Scientist: The target is the polynucleotide kinase PNKP phosphatase domain-containing protein from Cytophagia.

Target sequence: MNESETVRRASFTVVQNEALPRCVLVDIDGTVAQMQGRYPFDWHRVGEDLPKWPVVRTVKALKNAGYKIIFFSGRDEICRADSMAWLCNYFEWRTADFQLFMRPVQDQRKDSDVKLDLFNQHVYDQYFVELVIDDRQQVVDMWRRKLGLTCLQVDYGDF

Starting minibinder: DELGKLMNKQVKLQMEAREAVKNNAEKVKELIKAMKDLIKEYKRLKKDVEKAGGDDAEDKIEQIEWNIEFLEKYIEWLKKNYEKLKAAQ

A model of the two together, with the target as the first chain:
Amino acid sequence: MNESETVRRASFTVVQNEALPRCVLVDIDGTVAQMQGRYPFDWHRVGEDLPKWPVVRTVKALKNAGYKIIFFSGRDEICRADSMAWLCNYFEWRTADFQLFMRPVQDQRKDSDVKLDLFNQHVYDQYFVELVIDDRQQVVDMWRRKLGLTCLQVDYGDF
Amino acid sequence: DELGKLMNKQVKLQMEAREAVKNNAEKVKELIKAMKDLIKEYKRLKKDVEKAGGDDAEDKIEQIEWNIEFLEKYIEWLKKNYEKLKAAQ
Repeated sequence: MNESETVRRASFTVVQNEALPRCVLVDIDGTVAQMQGRYPFDWHRVGEDLPKWPVVRTVKALKNAGYKIIFFSGRDEICRADSMAWLCNYFEWRTADFQLFMRPVQDQRKDSDVKLDLFNQHVYDQYFVELVIDDRQQVVDMWRRKLGLTCLQVDYGDF
Repeated sequence: DELGKLMNKQVKLQMEAREAVKNNAEKVKELIKAMKDLIKEYKRLKKDVEKAGGDDAEDKIEQIEWNIEFLEKYIEWLKKNYEKLKAAQ
């Protein structure tokens, strides 16, 4: 493999500004929430999901340590209100205590493309990303390889 | 392009499916077939992209595989709704 091919395949490490507020990016489905028999596109049923408590408690500990918590979700924006209510309920937070960015309505792009766009729009040059918590391998690969961010991958359970 | 055309067709079928599951078992059955046919079109496109290659081939293949997986789950959902509609008759 020549050097130009290696560079083309290598992770791109995003340049981050140490002076910016530190954040943690957190996925919802399969990370803090477990679907209870709904299909991923059953947006009106997201309120039925149960929390994955070890992950929820971990995210709460990071919040208590002073990190800004920003949720990145492949869920369609149509379920924003239900997703916000779910997060506030199980984290025992107010809406002002965190941010939530979601897939545009009817956007059929793969999760990694959606989340890369959300990162570029809302996080890059506004926060210093300490780490990301996500479960889906395609997205984990994007965080690690395309952006060079530290990503803690949630284990596959009874997903 | 061809990928965009198939994705537009997918959105249209999904919209029709959400209406059909309310009360139209025969339409649900038709949509299951249409989505299976769309998966076949995606699989054919995937092979064409693999043969053609290029700088964006891997990204297109990932998108196609995402769409196929999504449709497979949608078909499962439609089959469950078909059974619910038939049971309610």

All structures and binding effects here come from calculation rather than experiment.

The first mutant combines R18S and K73R. What do the original residues touch?

Colleague: R18, on the binder's first helix, hydrogen-bonds to the backbone of target F41, while K73, on the third helix, rests against target P40. The pair is predicted to be very harmful. No reliable binding arrangement emerges. Serine is probably too short to reach that backbone, though either mutation could be responsible.

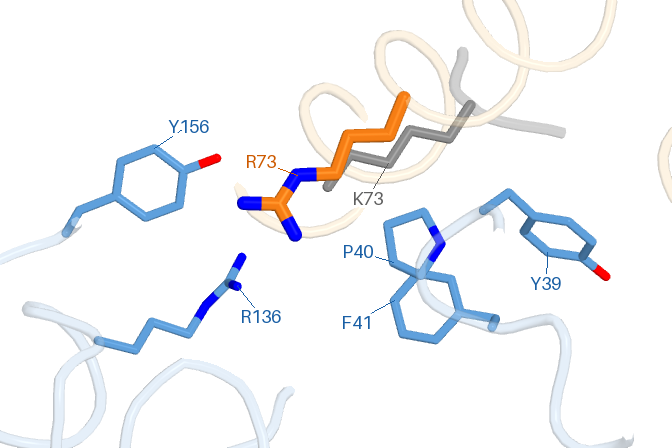
K73R near target Y39, P40 and F41, with the old side chain gray, the new one orange and target residues blue. Here and below, any dashes link polar atoms that lie close in one sampled model; the text follows the consensus of the predictions, so the two can differ.

Scientist: What about E62R with N67D, both on the third helix?

Colleague: E62 lies against target K110 and forms a salt bridge with it, and N67 only grazes target Q108. Affinity is expected to fall sharply. The binder has no clear placement. Putting arginine beside a lysine could turn attraction into repulsion, but N67D may contribute too.

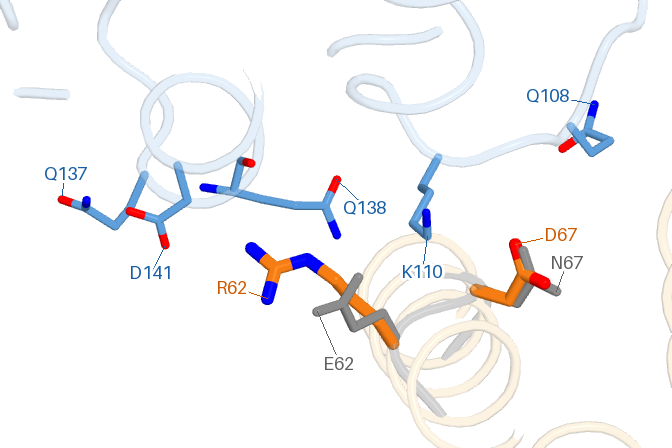
E62R and N67D overlaid on the earlier pose, near target Q108 and K110.

Scientist: And E62Q alone?

Colleague: This keeps the shape of the glutamate paired with target K110 but removes its charge. It is predicted to be very harmful. The complex becomes uncertain, suggesting that a polar side chain of the right size cannot replace the salt bridge.

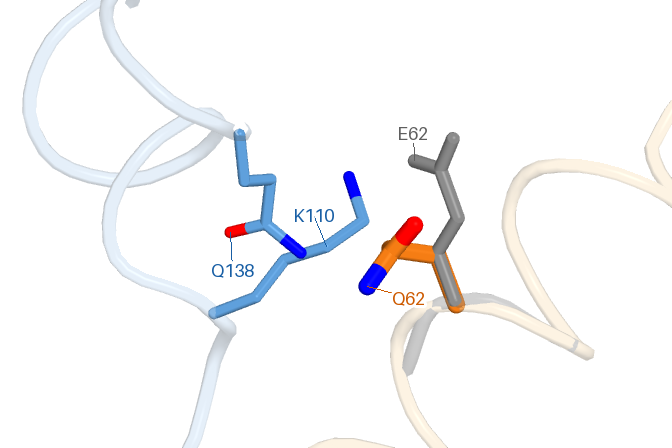
E62Q overlaid on the earlier pose, near target K110 and Q138.

Scientist: How does D59I fare, about a turn away?

Colleague: D59 also forms a salt bridge with target K110, while sitting near the like charge of target D113. The mutation is expected to reduce affinity greatly. No dependable pose remains. Losing the attraction to K110 apparently outweighs any relief from repulsion.

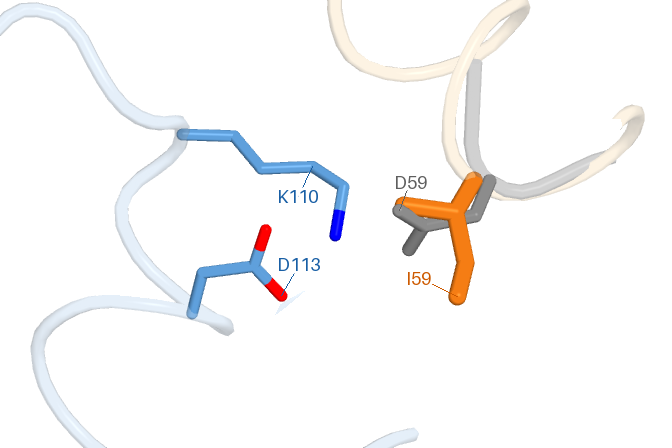
D59I overlaid on the earlier pose, near target K110 and D113.

Scientist: Back on the first helix, what does R18K do?

Colleague: It keeps the positive charge on the residue that hydrogen-bonds to the backbone of target F41. This is predicted to be highly harmful. The binder's position is unresolved, so arginine's longer reach or its broad guanidinium group probably matters beyond charge.

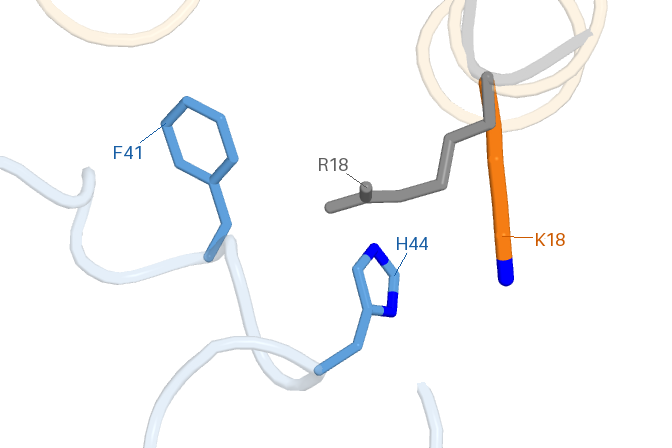
R18K overlaid on the earlier pose, near target F41 and H44.

Scientist: What happens with E62K?

Colleague: The acid facing target K110 becomes another lysine, and a large drop in affinity is expected. There is no trustworthy pose. As with glutamine and arginine, the likely problem is that the salt bridge cannot form.

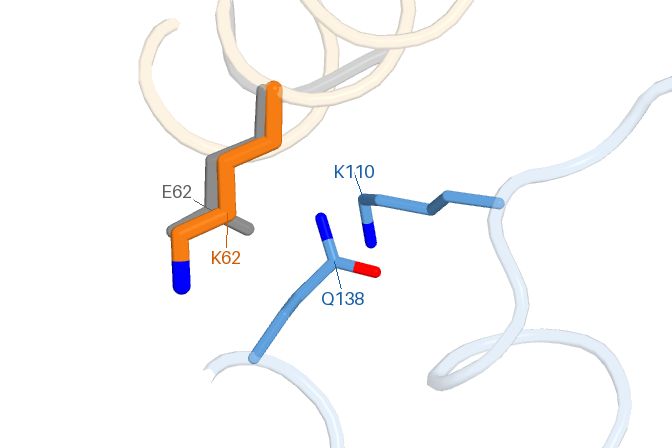
E62K overlaid on the earlier pose, near target K110 and Q138.

Scientist: Suppose D59K is paired with W66Y.

Colleague: D59 is the other acid paired with target K110, and W66, on the third helix, lies against target K110, D111 and R136. Together the mutations are predicted to be very harmful. No convincing complex forms. Charge reversal and a smaller ring are both plausible causes.

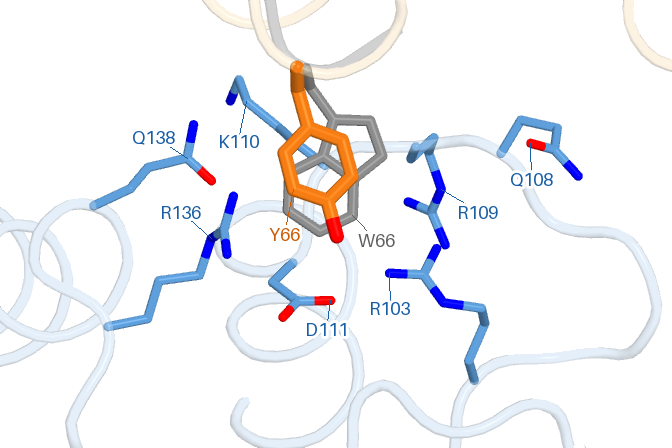
W66Y overlaid on the earlier pose, near target K110, D111 and R136.

Scientist: What about E62P and K80G?

Colleague: E62 holds its salt bridge to target K110, and K80, farther along the third helix, leans on target Y39. These are expected to reduce affinity severely. The binder finds no definite site. Besides removing those side-chain contacts, proline and glycine may both destabilize the helix.

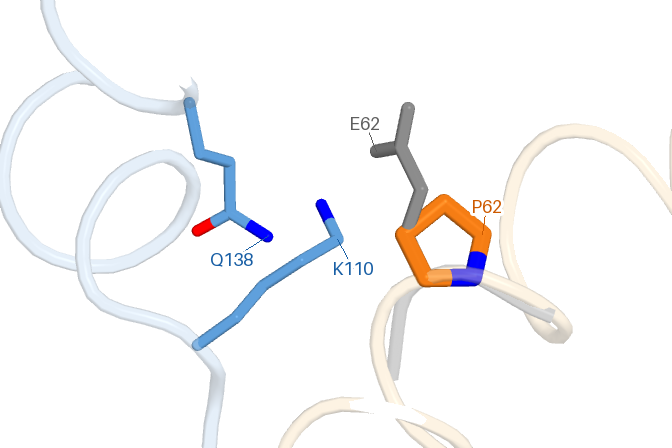
E62P overlaid on the earlier pose, near target K110 and Q138.

Scientist: How about N67H with K80E?

Colleague: N67 brushes target Q108, and K80 rests on target Y39. This mutant is predicted to be harmful. The binder adopts a different pose, with H67 against target I78 and E80 lacking a steady partner. Because everything moves, the contacts don't reveal which mutation is responsible.

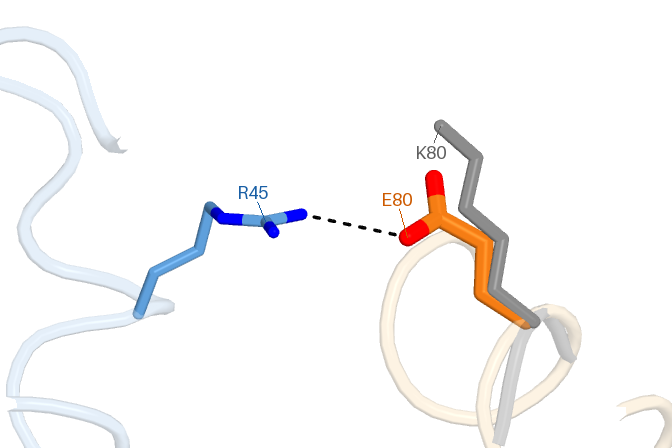
K80E near target R45, with the old binder overlaid on the new pose.

Scientist: And Q10F together with K73R?

Colleague: Q10, on the first helix, just reaches target Q108, while K73 sits against target P40. Affinity is expected to suffer greatly. F10 packs against Q108, R73 contacts target F159 instead of P40, and binder R18 loses its hydrogen bond to target F41. The bulkier residues may disturb the fit. K73R has now appeared in both this mutant and the first, but never alone.

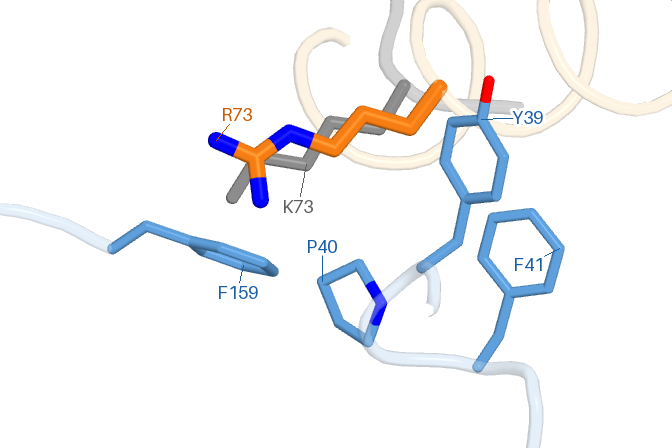
K73R near target Y39, P40, F41 and F159.

Scientist: What comes of F70Q with K80D?

Colleague: On the third helix, F70 packs against target F41, and K80 against target Y39. The combination is predicted to be helpful and becomes the working design. Q70 has no lasting target contact and binder W77 loses a hydrogen bond to target D42, but D80 gains one to Y39. Aspartate is a good acceptor for a tyrosine hydroxyl, which could explain the gain, although the two mutations aren't separated.

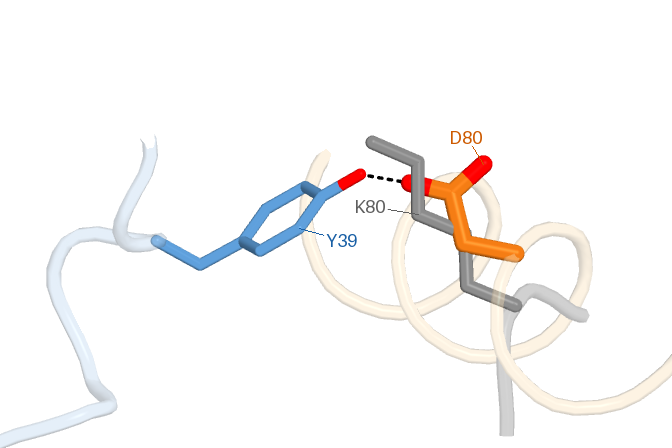
K80D beside target Y39.

Scientist: What does G54D do on that background?

Colleague: G54 sits in a binder loop with no steady target contact. The mutation is predicted to be harmless, leaving affinity about the same, and isn't kept. D54 also stays clear of the target, which probably explains the indifference, though binder W77 regains its hydrogen bond to target D42.

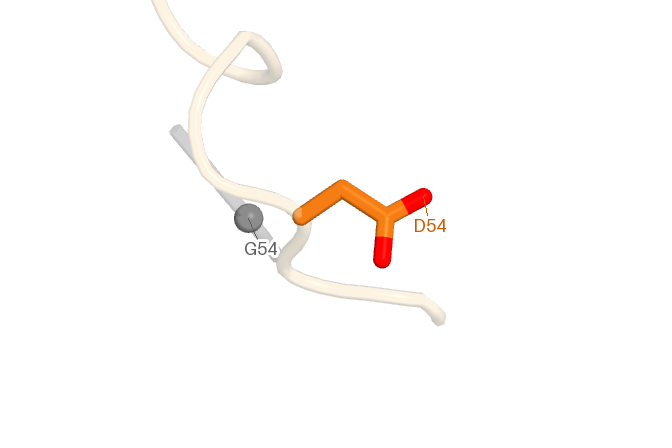
G54D, with no target residue close enough to be drawn.

Scientist: And W66Y by itself?

Colleague: The tryptophan spans target K110, D111 and R136. Replacing it is expected to reduce affinity drastically. No reliable pose survives. Tyrosine is aromatic too, but its single ring probably covers too little of these side chains.

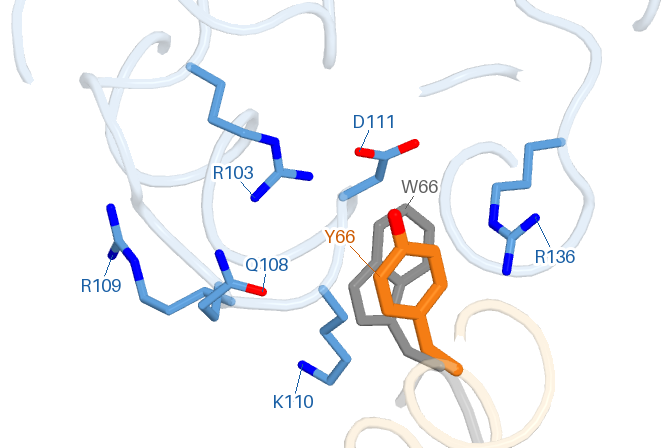
W66Y overlaid on the earlier pose, near target K110, D111 and R136.

Scientist: What about M7I, on the first helix?

Colleague: M7 lies against target Q108. The swap is predicted to be harmful, so the working design keeps methionine. I7 still touches Q108, so the contacts offer little explanation. A shorter, branched side chain may fit less closely than a flexible one.

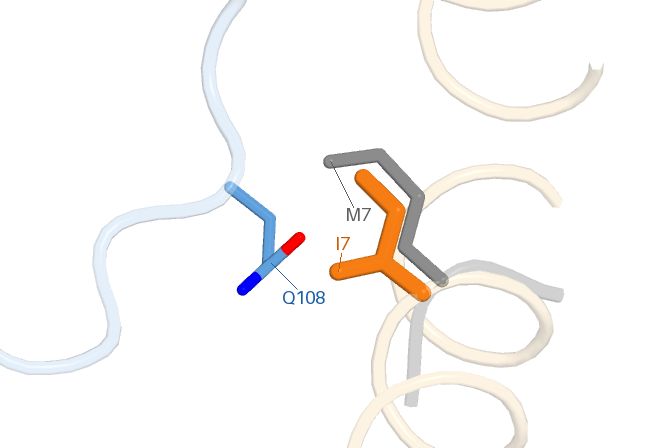
M7I beside target Q108.

Scientist: How do W66Y and W77Y fare together?

Colleague: W66 covers target K110, D111 and R136, while W77, farther along the same helix, packs against target Y39 and F41. A steep loss of affinity is expected. The binding arrangement is uncertain. Since W66Y does this alone, the mutant says little about W77Y.

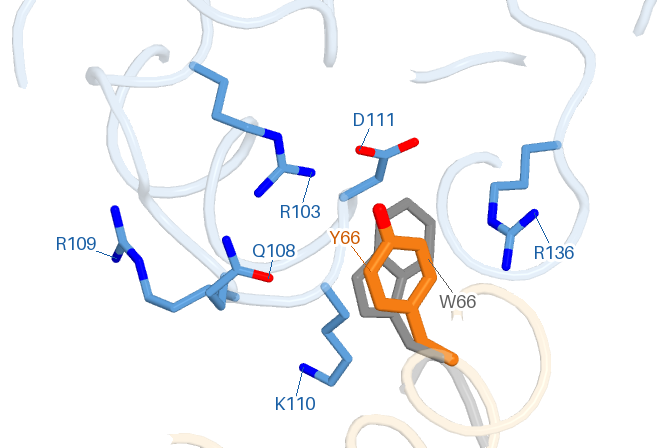
W66Y overlaid on the earlier pose, with target R109, K110, D111 and R136.

Scientist: What happens with Q10S and K73L?

Colleague: In the working design, Q10 has no steady target contact and K73 rests on target P40. The pair is expected to enhance affinity, and both are carried forward. S10 grazes target Q108, and L73 packs against target P40 and F41. Elsewhere, binder V11 reaches target Q106, W66 adds target R109, and W77 recovers its bond to target D42. Leucine plausibly suits the nonpolar proline and phenylalanine rings better than a charged residue, but the smaller serine may also help the binder settle.

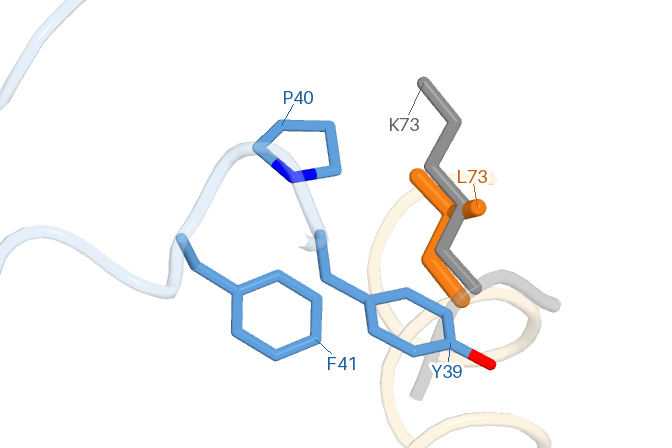
K73L near target Y39, P40 and F41.

Scientist: And V11G, on the first helix?

Colleague: V11 now packs against target Q106 and Q108. Removing its side chain is predicted to be helpful, and this mutant becomes the working design. The backbone of G11 hydrogen-bonds to Q106. Glycine usually costs helix stability, but here it may let the target loop come closer.

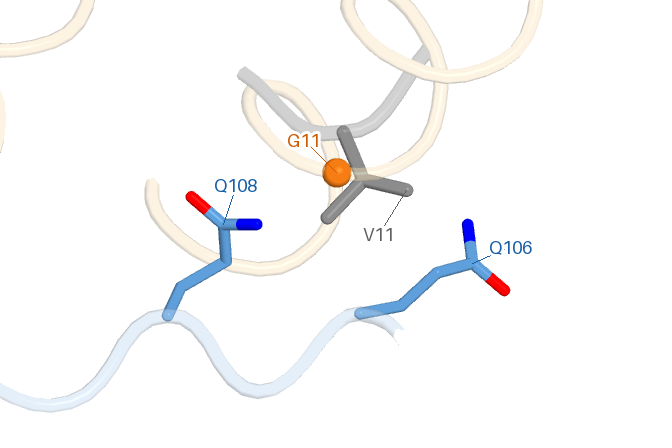
V11G near target Q106 and Q108.

Scientist: What does M7N do?

Colleague: M7 now lies against both target Q108 and R109. The mutation is expected to reduce affinity and isn't kept. N7 only skims Q108 and loses R109. Like isoleucine, asparagine probably lacks methionine's reach.

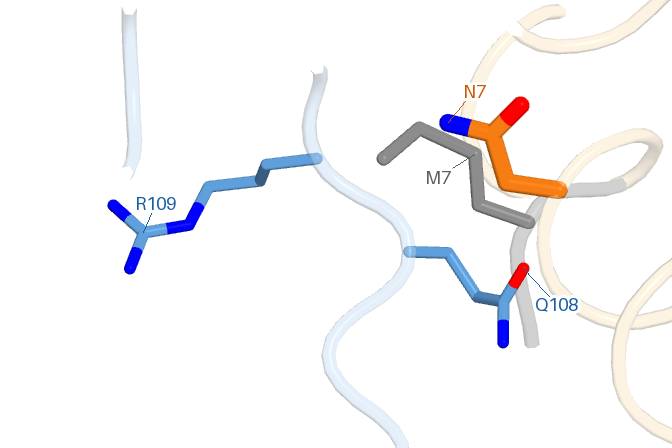
M7N near target Q108 and R109.

Scientist: Which design comes out best overall?

Colleague: The one carrying Q10S, V11G, F70Q, K73L and K80D. It is predicted to bind far better than the start, with a confidently modelled interface.

Final sequence: DELGKLMNKSGKLQMEAREAVKNNAEKVKELIKAMKDLIKEYKRLKKDVEKAGGDDAEDKIEQIEWNIEQLELYIEWLKDNYEKLKAAQ

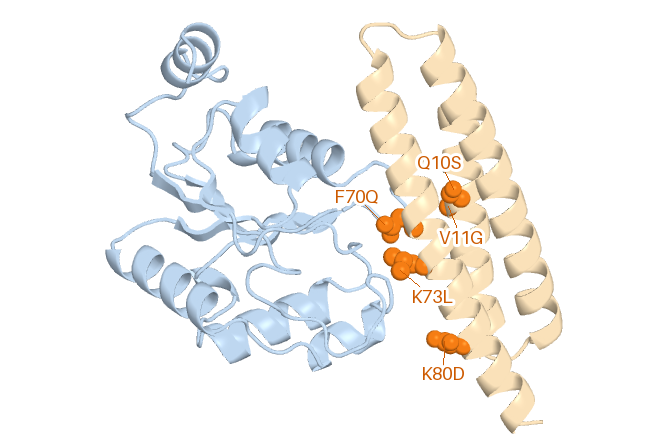
The whole final complex, with the target pale blue, the binder pale orange and side chains that differ from the start as orange spheres.

Scientist: So what does this target want from a binder?

Colleague: Around target K110, the predictions favor acids at binder positions 59 and 62, and a broad tryptophan at 66 covering target R109 through D111 and R136. Binder E69 also pairs with R136, and Q63 and N67 hydrogen-bond to the backbone of the loop containing target Q108, though none of these three is changed on its own.

At target Y39, P40 and F41, the favored design offers nonpolar surface from L73, Y74 and W77, with D80 hydrogen-bonding to Y39. L73 and D80 each arrive with another mutation, so their individual value is uncertain, and the phenylalanine at 70 appears dispensable.

On the binder's first helix, the predictions favor a long methionine at 7, glycine at 11 beside target Q106, and tentatively a small residue at 10. They also favor arginine at 18, which in the final model rests against target W43.

They argue against neutralizing or reversing the acids at 59 and 62, shortening M7, and assuming that similar residues are interchangeable: R18K and W66Y each bring a large predicted loss of affinity.